Student: The target is Ubiquitin fusion degradation protein 1 from Fungi incertae sedis, possibly just one domain of it: MGGYGSSRGGGFNEQYRCYSVAMMQGNERQNVNHGGKIILPQSALAKLASLHIQYPMLFELSKGSQSTHAGVLEFIAEEGRVYLPHWMMKTLALSEGDLVTVKSVGLPLGSFVKIQPQSVDFLDISDPKAVLENALRNFSTLTKGDNIEISYNDKIYGILVMEIKPPGVGISIVETDLEVDFAPPVGYQEPTPVPRSRPVLVRLCVPY

The starting design is a 68-residue minibinder: QEESEEEIQMRIRRYRKLIEFLLDQLEKLIAKIKASGGSSSSSERDEEFKLFIIAEIFKIMNKIEELQ

Modelled complex:
Amino acid sequence: MGGYGSSRGGGFNEQYRCYSVAMMQGNERQNVNHGGKIILPQSALAKLASLHIQYPMLFELSKGSQSTHAGVLEFIAEEGRVYLPHWMMKTLALSEGDLVTVKSVGLPLGSFVKIQPQSVDFLDISDPKAVLENALRNFSTLTKGDNIEISYNDKIYGILVMEIKPPGVGISIVETDLEVDFAPPVGYQEPTPVPRSRPVLVRLCVPY
Amino acid sequence: QEESEEEIQMRIRRYRKLIEFLLDQLEKLIAKIKASGGSSSSSERDEEFKLFIIAEIFKIMNKIEELQ
């Protein structure tokens, strides 16, 4: 039997029609579009409270065999709808109005991630530690294999999540320090070494 | 099974973080209500949701009290 909409085992498991956050706003929601958090209806919070779901509130989003993870920013969506960052729509191969399954999950607290920038443009960033610290505050999770997007100086950078620790499908990065290792950007074939033995520490334990 | 003091303090910390999250949601909701001018059916739903969030905060505060 499929687990659609089932609360057996004490978890939140609902279906929503998905829409891109970029389509819902002009400018007040731009950090949502370049982050890893979704916008759910008020009824979702009511149900999560009735299920005694604890902080942090983390979710698996899935369509067919495709899945990723997210946090939640707000509970203001129209009933029956969920709003996603655009990269997440792409990851799940979702079109506007498609059904997506949103299931509450627990993820281990992450300690390490290895990322690969998807463009050599990333090399123009003089302080990638500071850029990641700011950008990753808009994420609650990282999922192995995801191509996430972050924004810096009006540019969008794609970043592939190559490895995570502890190993698994995803990690929570809520309120934690995260070691970050970098692979060479896609499309760059330089013989000089990337500093591969010096992960940077990204501190997310201080909320803004 | 009996919880250690460290496990109890971790649960209390998670409850406090949940309260912080709910207070942030409440602040955003209050700003939304003020911006709308308060004369629509969505504003009435938002007022009811505000009260729901406040009630949830009190429930969590009571759970912290029980652990201390």

How does it sit on the target?

Tutor: All the structures and binding outcomes here come from computation, not measurement. The binder uses two helices. On helix 1, K17 and L18 lie against target Y55, and K17 also forms a salt bridge with target E175. F21 nestles among target Y55, M57 and F75, and L22 meets target L45. Q25 hydrogen-bonds to the backbone of target L73, while K28 rests on target E74.

On helix 2, R45 touches target Q42 and D46 hydrogen-bonds to it. F49 spans target Q42, L45 and F75, F52 covers target L45 and A46, and E56 meets target A49.

Student: What happens with the binder substitutions D46T/F49L?

Tutor: Both original residues contact target Q42, and F49 also reaches target L45 and F75. Predicted binding is reduced, so the starting design remains the running best. T46 keeps the hydrogen bond, but L49 touches target Q42 and A46, leaving L45 and F75. Binder L22 and F52 lose their packing, although Q25, K28 and L29 gain contacts. Leucine may fill the ring's space poorly, but the substitutions are not tested separately.

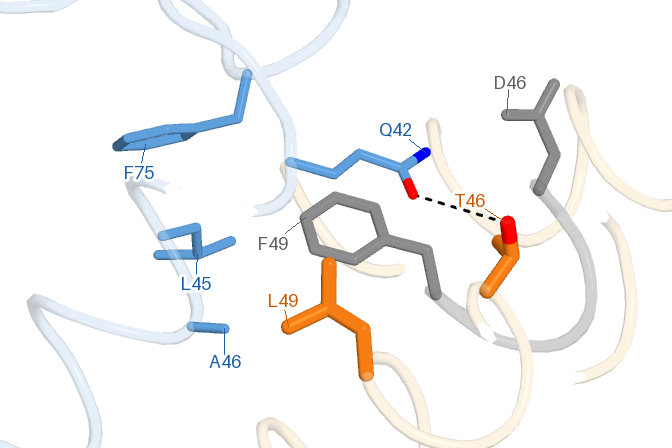
D46T/F49L is shown with the old side chains in gray, the new ones in orange, and target Q42, L45, A46 and F75 in blue. Throughout, dashed lines are the polar contacts of just the one model drawn; the text counts only contacts that most of the models share.

Student: And K17L?

Tutor: K17 lies on target Y55 and pairs with target E175. The substitution is predicted to boost binding, and this mutant becomes the running best. L17 touches both residues without the salt bridge. A hydrophobic side chain against the tyrosine ring is probably worth more here than the charge pair.

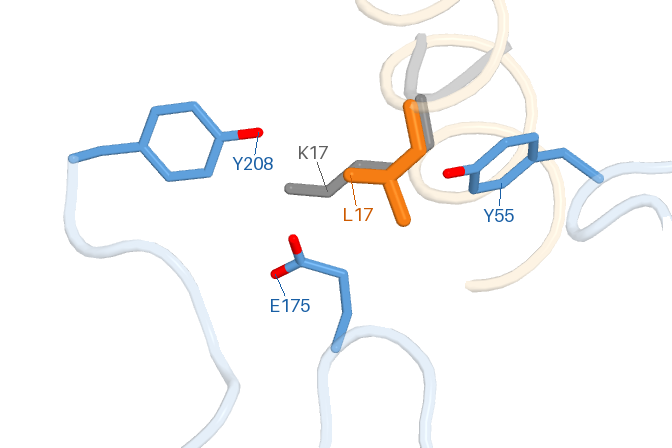
K17L is shown with target Y55, E175 and Y208.

Student: What about L18Y/Q25R?

Tutor: L18 touches target Y55, and Q25 bonds to the backbone of target L73. The modelled interface deteriorates, and neither substitution is kept. Y18 reaches target Y55 and M57, while R25 retains the backbone bond and touches target E74. Meanwhile, binder F21, L22 and K28 lose target M57, L45 and E74, respectively. Either larger side chain could be displacing its neighbours.

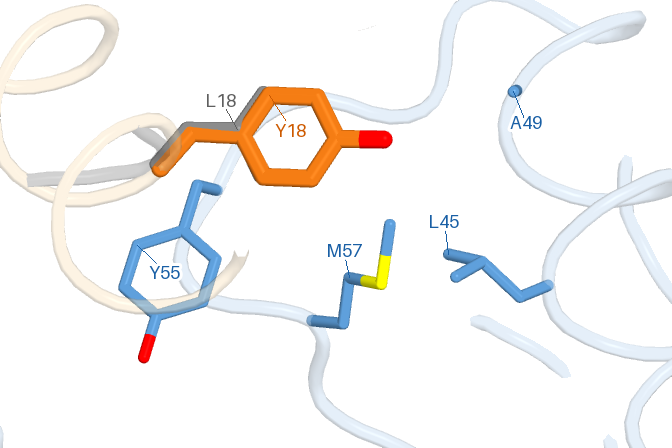
L18Y appears with target L45, A49, Y55 and M57.

Student: How does F49G/K63D fare?

Tutor: In the running best, F49 rests on target Q42 and L45, while K63, on helix 2, only grazes target H52. Predicted binding is greatly reduced, and the mutant is dropped. G49 hardly reaches target Q42, and D63 has no lasting contact. Binder Q25 gains target F75 and I53 gains target L45, without making up the loss. Glycine is the likelier cause, since it removes the ring and tends to weaken helices, though K63D may contribute.

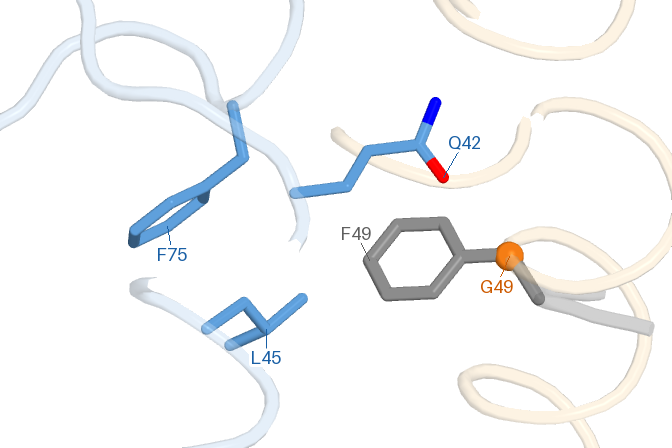
F49G is shown with target Q42, L45 and F75.

Student: What does K28L/F49H do?

Tutor: K28 leans on target E74, and F49 on target Q42 and L45. The modelled interface deteriorates sharply, so the running best stands. The binder can no longer be placed reliably, which leaves no contacts to interpret. Histidine may be too polar for this patch, and removing a positive charge beside target E74 may also hurt.

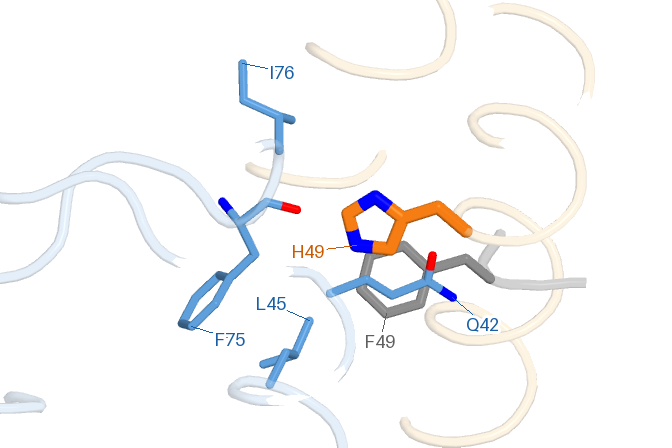
F49H is drawn with target Q42, L45, F75 and I76.

Student: And D24E?

Tutor: D24 sits on helix 1 without a consistent target contact. Predicted binding is essentially unchanged, and the substitution is not kept. E24 finds no partner either, which probably explains the result. Binder R14 gains a hydrogen bond to target Q54 and Q25 touches target F75, with no evident benefit.

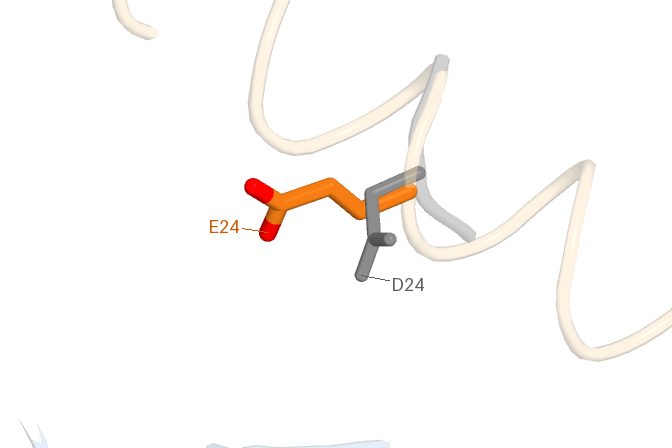
D24E is shown with no target residue close enough to draw.

Student: What comes of L17N/Q25F?

Tutor: L17 lies against target Y55 and E175, and Q25 bonds to the backbone of target L73. The pair is predicted to diminish binding severely and is discarded. No dependable bound arrangement emerges, so only chemistry can suggest why. Asparagine gives up leucine's hydrophobic surface, and a phenylalanine side chain cannot make glutamine's hydrogen bond. Either or both could matter.

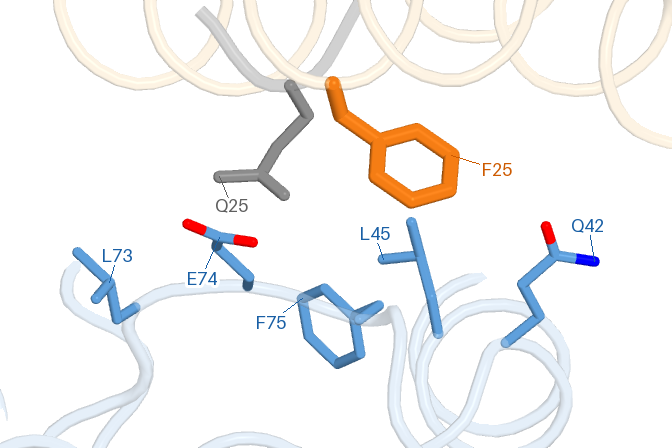
Q25F appears with target Q42, L45, L73, E74 and F75.

Student: How about L22F/D46E?

Tutor: L22 meets target L45, and D46 hydrogen-bonds to target Q42. Predicted binding is reduced, so both original residues stay. F22 still touches target L45 and binder F21 gains target V72, but E46 loses the hydrogen bond and only brushes target Q42. The longer acid may be poorly placed for that bond, or the new ring may crowd the interface.

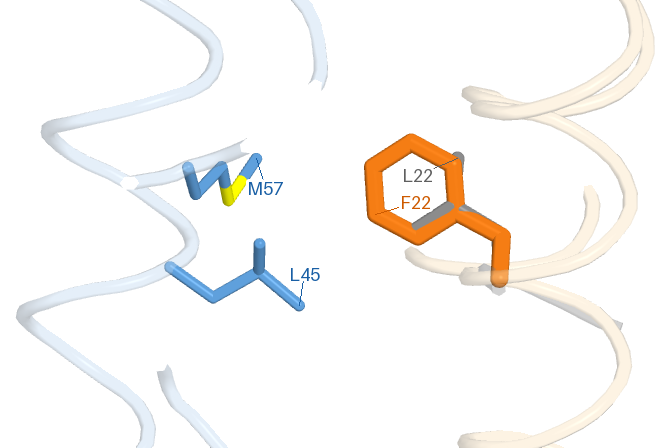
L22F is shown with target L45 and M57.

Student: What does Q25E do on its own?

Tutor: It replaces the amide that bonds to the backbone of target L73 with an acid of similar size. The modelled interface deteriorates greatly, and Q25 stays. E25 shifts to target F75, lying against it and bonding to its backbone. Glutamine can donate a hydrogen bond and charged glutamate cannot, which may explain the shift. A negative charge near target E74 is probably unfavorable too.

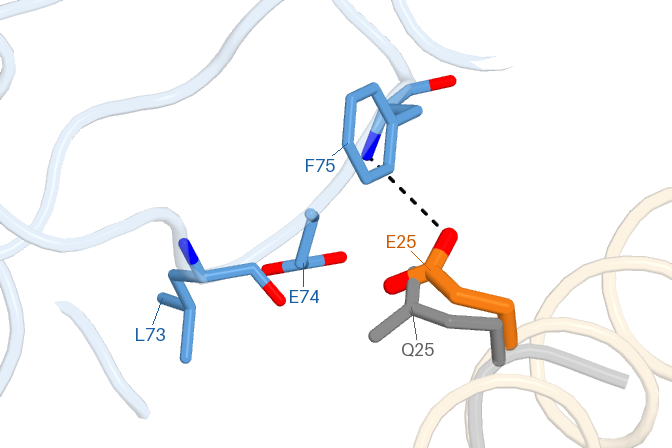
Q25E is drawn with target L73, E74 and F75.

Student: And L18Y by itself?

Tutor: L18 rests on target Y55. This time the modelled interface improves, and L18Y joins K17L in the running best. Y18 covers target Y55 and M57, and binder E20 gains target Y208, although F21 loses target M57 and E56 loosens from target A49. The broader ring probably suits this loop surface.

This also points to Q25R as the liability in the earlier pair. Arginine keeps the backbone bond, so size or charge apparently matters at binder position 25 as well.

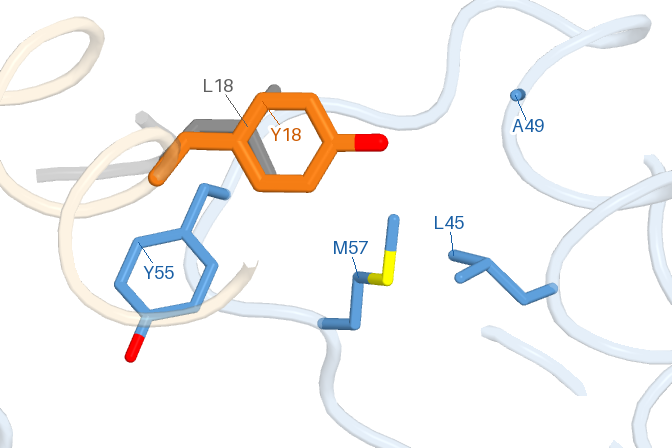
L18Y is shown with target L45, A49, Y55 and M57.

Student: What about R45K?

Tutor: In the running best, R45 only skims target Q42. The swap leaves predicted binding about the same and is not carried forward. K45 skims that residue too, so exchanging one positive side chain for another at the margin seems to matter little.

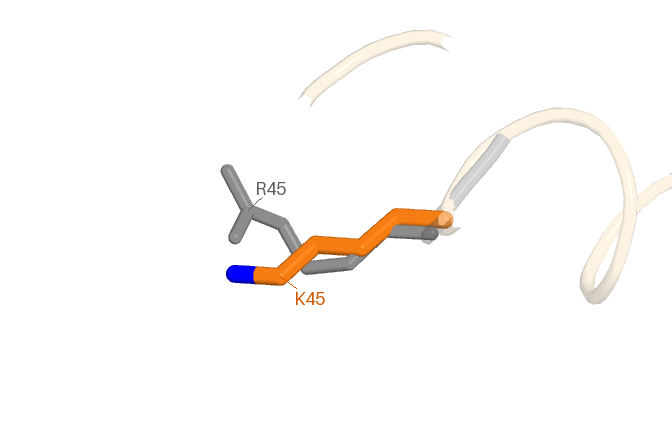
R45K is shown with no target residue near enough to draw.

Student: And the combination M10T/R45K?

Tutor: M10, on helix 1, has no stable target contact, and R45 has only that light touch on target Q42. Again predicted binding is effectively unchanged, and the running best stands. T10 stays clear of the target and K45 remains marginal. Binder E20 loses its packing and hydrogen bond with target Y208, which suggests that this interaction contributes little.

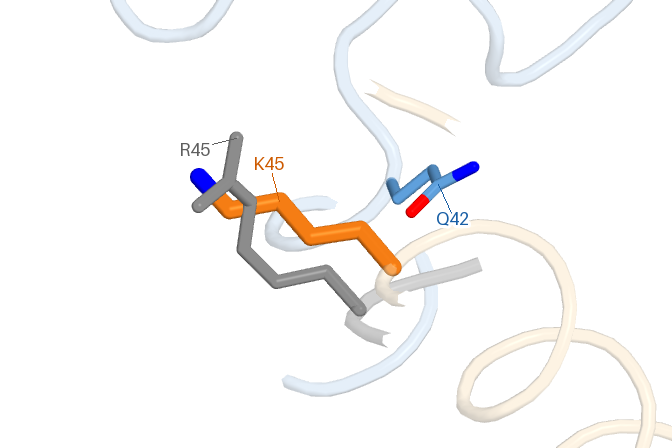
R45K appears with target Q42.

Student: How does F49Q fare?

Tutor: F49 spans target Q42, L45 and F75. Glutamine there is predicted to diminish binding, so phenylalanine stays. Q49 holds only target Q42, although binder I53 picks up target L45. This mutant isolates position 49 and suggests that a large hydrophobic ring is useful for bridging target L45 and F75. The leucine, glycine and histidine mutants all fit that reading.

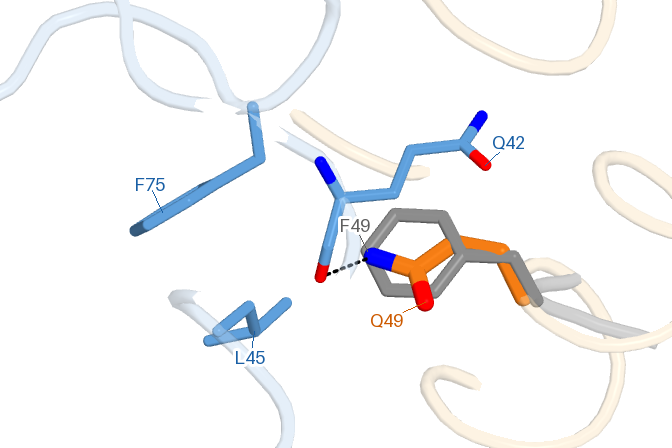
F49Q is shown with target Q42, L45 and F75.

Student: What happens with F52L?

Tutor: F52 covers L45 and A46 on the target's helix. Predicted binding is about unchanged, and F52 is retained. L52 touches only target A46, while binder E56 regains target A49 and E20 loses target Y208. The ring seems less important here than at position 49, perhaps because binder L22 and F49 already cover target L45.

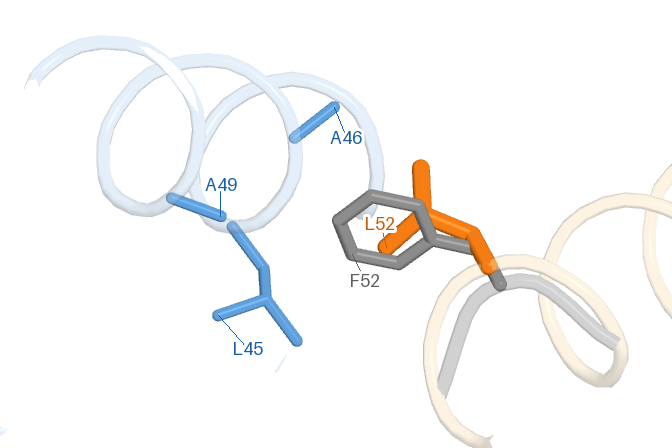
F52L is drawn with target L45, A46 and A49.

Student: And F21R?

Tutor: In the running best, F21 sits against target Y55 and F75. Predicted binding is drastically reduced, and the mutant is set aside. Its placement is too uncertain to give contacts. Putting a charged side chain between these aromatic residues likely disrupts the hydrophobic centre of the interface.

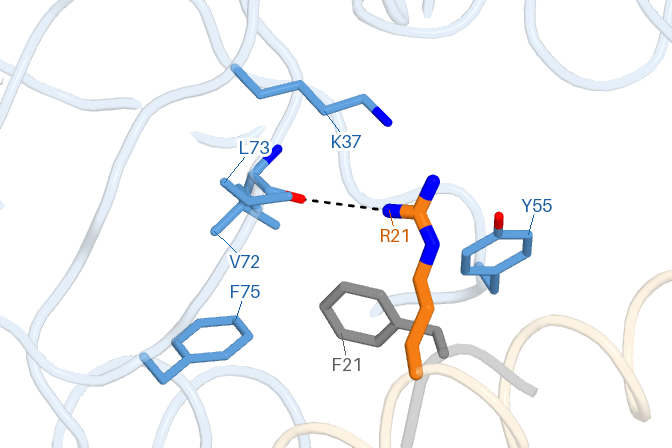
F21R appears with target K37, Y55, V72, L73 and F75.

Student: What does R14N/E56L do?

Tutor: R14, on helix 1, lightly touches target Y55, and E56, on helix 2, lightly touches target A49. Predicted binding is improved, and both substitutions enter the running best. N14 still only brushes target Y55, but L56 settles against target A49. The contact with target M57 passes from binder Y18 back to F21. Leucine plausibly suits alanine's methyl group better than an acid does, but neither substitution is tested alone, so the gain belongs to the pair.

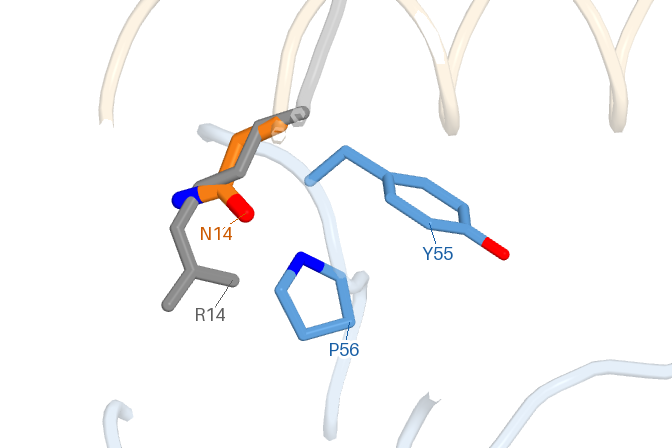
R14N is shown with target Y55 and P56.

Student: How about K32Y/R45K?

Tutor: K32, on helix 1, has no persistent target contact, and R45 grazes target Q42. The modelled interface deteriorates, and neither substitution is kept. Y32 finds no partner, while K45 only brushes target Q42 and E79. Since R45K is neutral alone, K32Y or the combination is the likelier cause, but the contacts do not explain it.

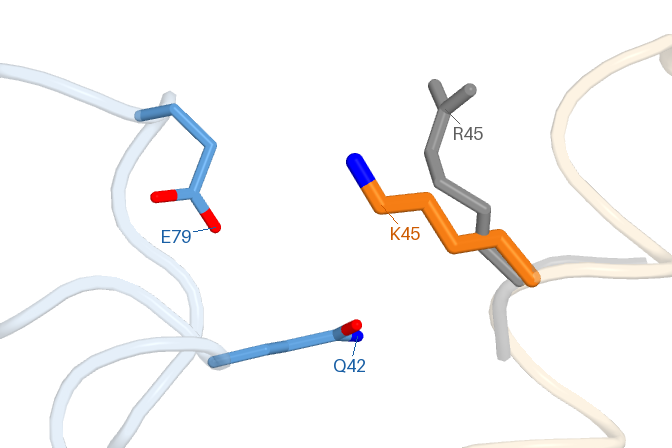
R45K is drawn with target Q42 and E79.

Student: Which design is best overall?

Tutor: The one carrying R14N/K17L/L18Y/E56L: QEESEEEIQMRIRNYRLYIEFLLDQLEKLIAKIKASGGSSSSSERDEEFKLFIIALIFKIMNKIEELQ

Its predicted binding is greatly improved over the start, and its interface is modelled with confidence. L17, Y18 and F21 gather around target Y55, and L56 rests on target A49. Binder R13 hydrogen-bonds to the backbone of target E175, and K28 forms a salt bridge with target E74.

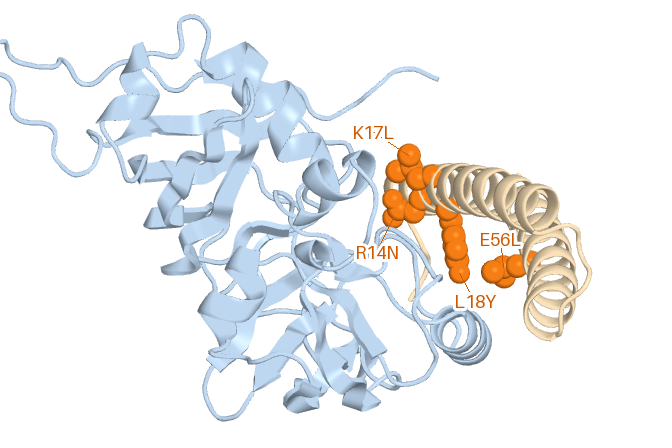
The final complex shows the target in pale blue and the binder in pale orange, with side chains that differ from the start as orange spheres.

Student: So what does this target want from a binder?

Tutor: The predictions favor hydrophobic coverage of target Y55, M57, F75 and L45. Binder F21 and F49 appear to carry that core, with leucine at 17 and tyrosine at 18 extending it over target Y55. Along the target's helix, the favored design keeps L22, accepts phenylalanine or leucine at 52, and has leucine at 56, whose benefit is seen only together with N14.

Among the binder's polar residues, the predictions favor glutamine at 25, bonded to the backbone of target L73. More tentatively, they favor a short hydrogen-bonding side chain at 46 for target Q42 and lysine at 28 beside target E74.

They disfavor arginine at 21, smaller or polar residues at 49, and charged or bulky replacements at 25. Conservative swaps at the binder's margins, such as positions 24 and 45, offer no predicted gain.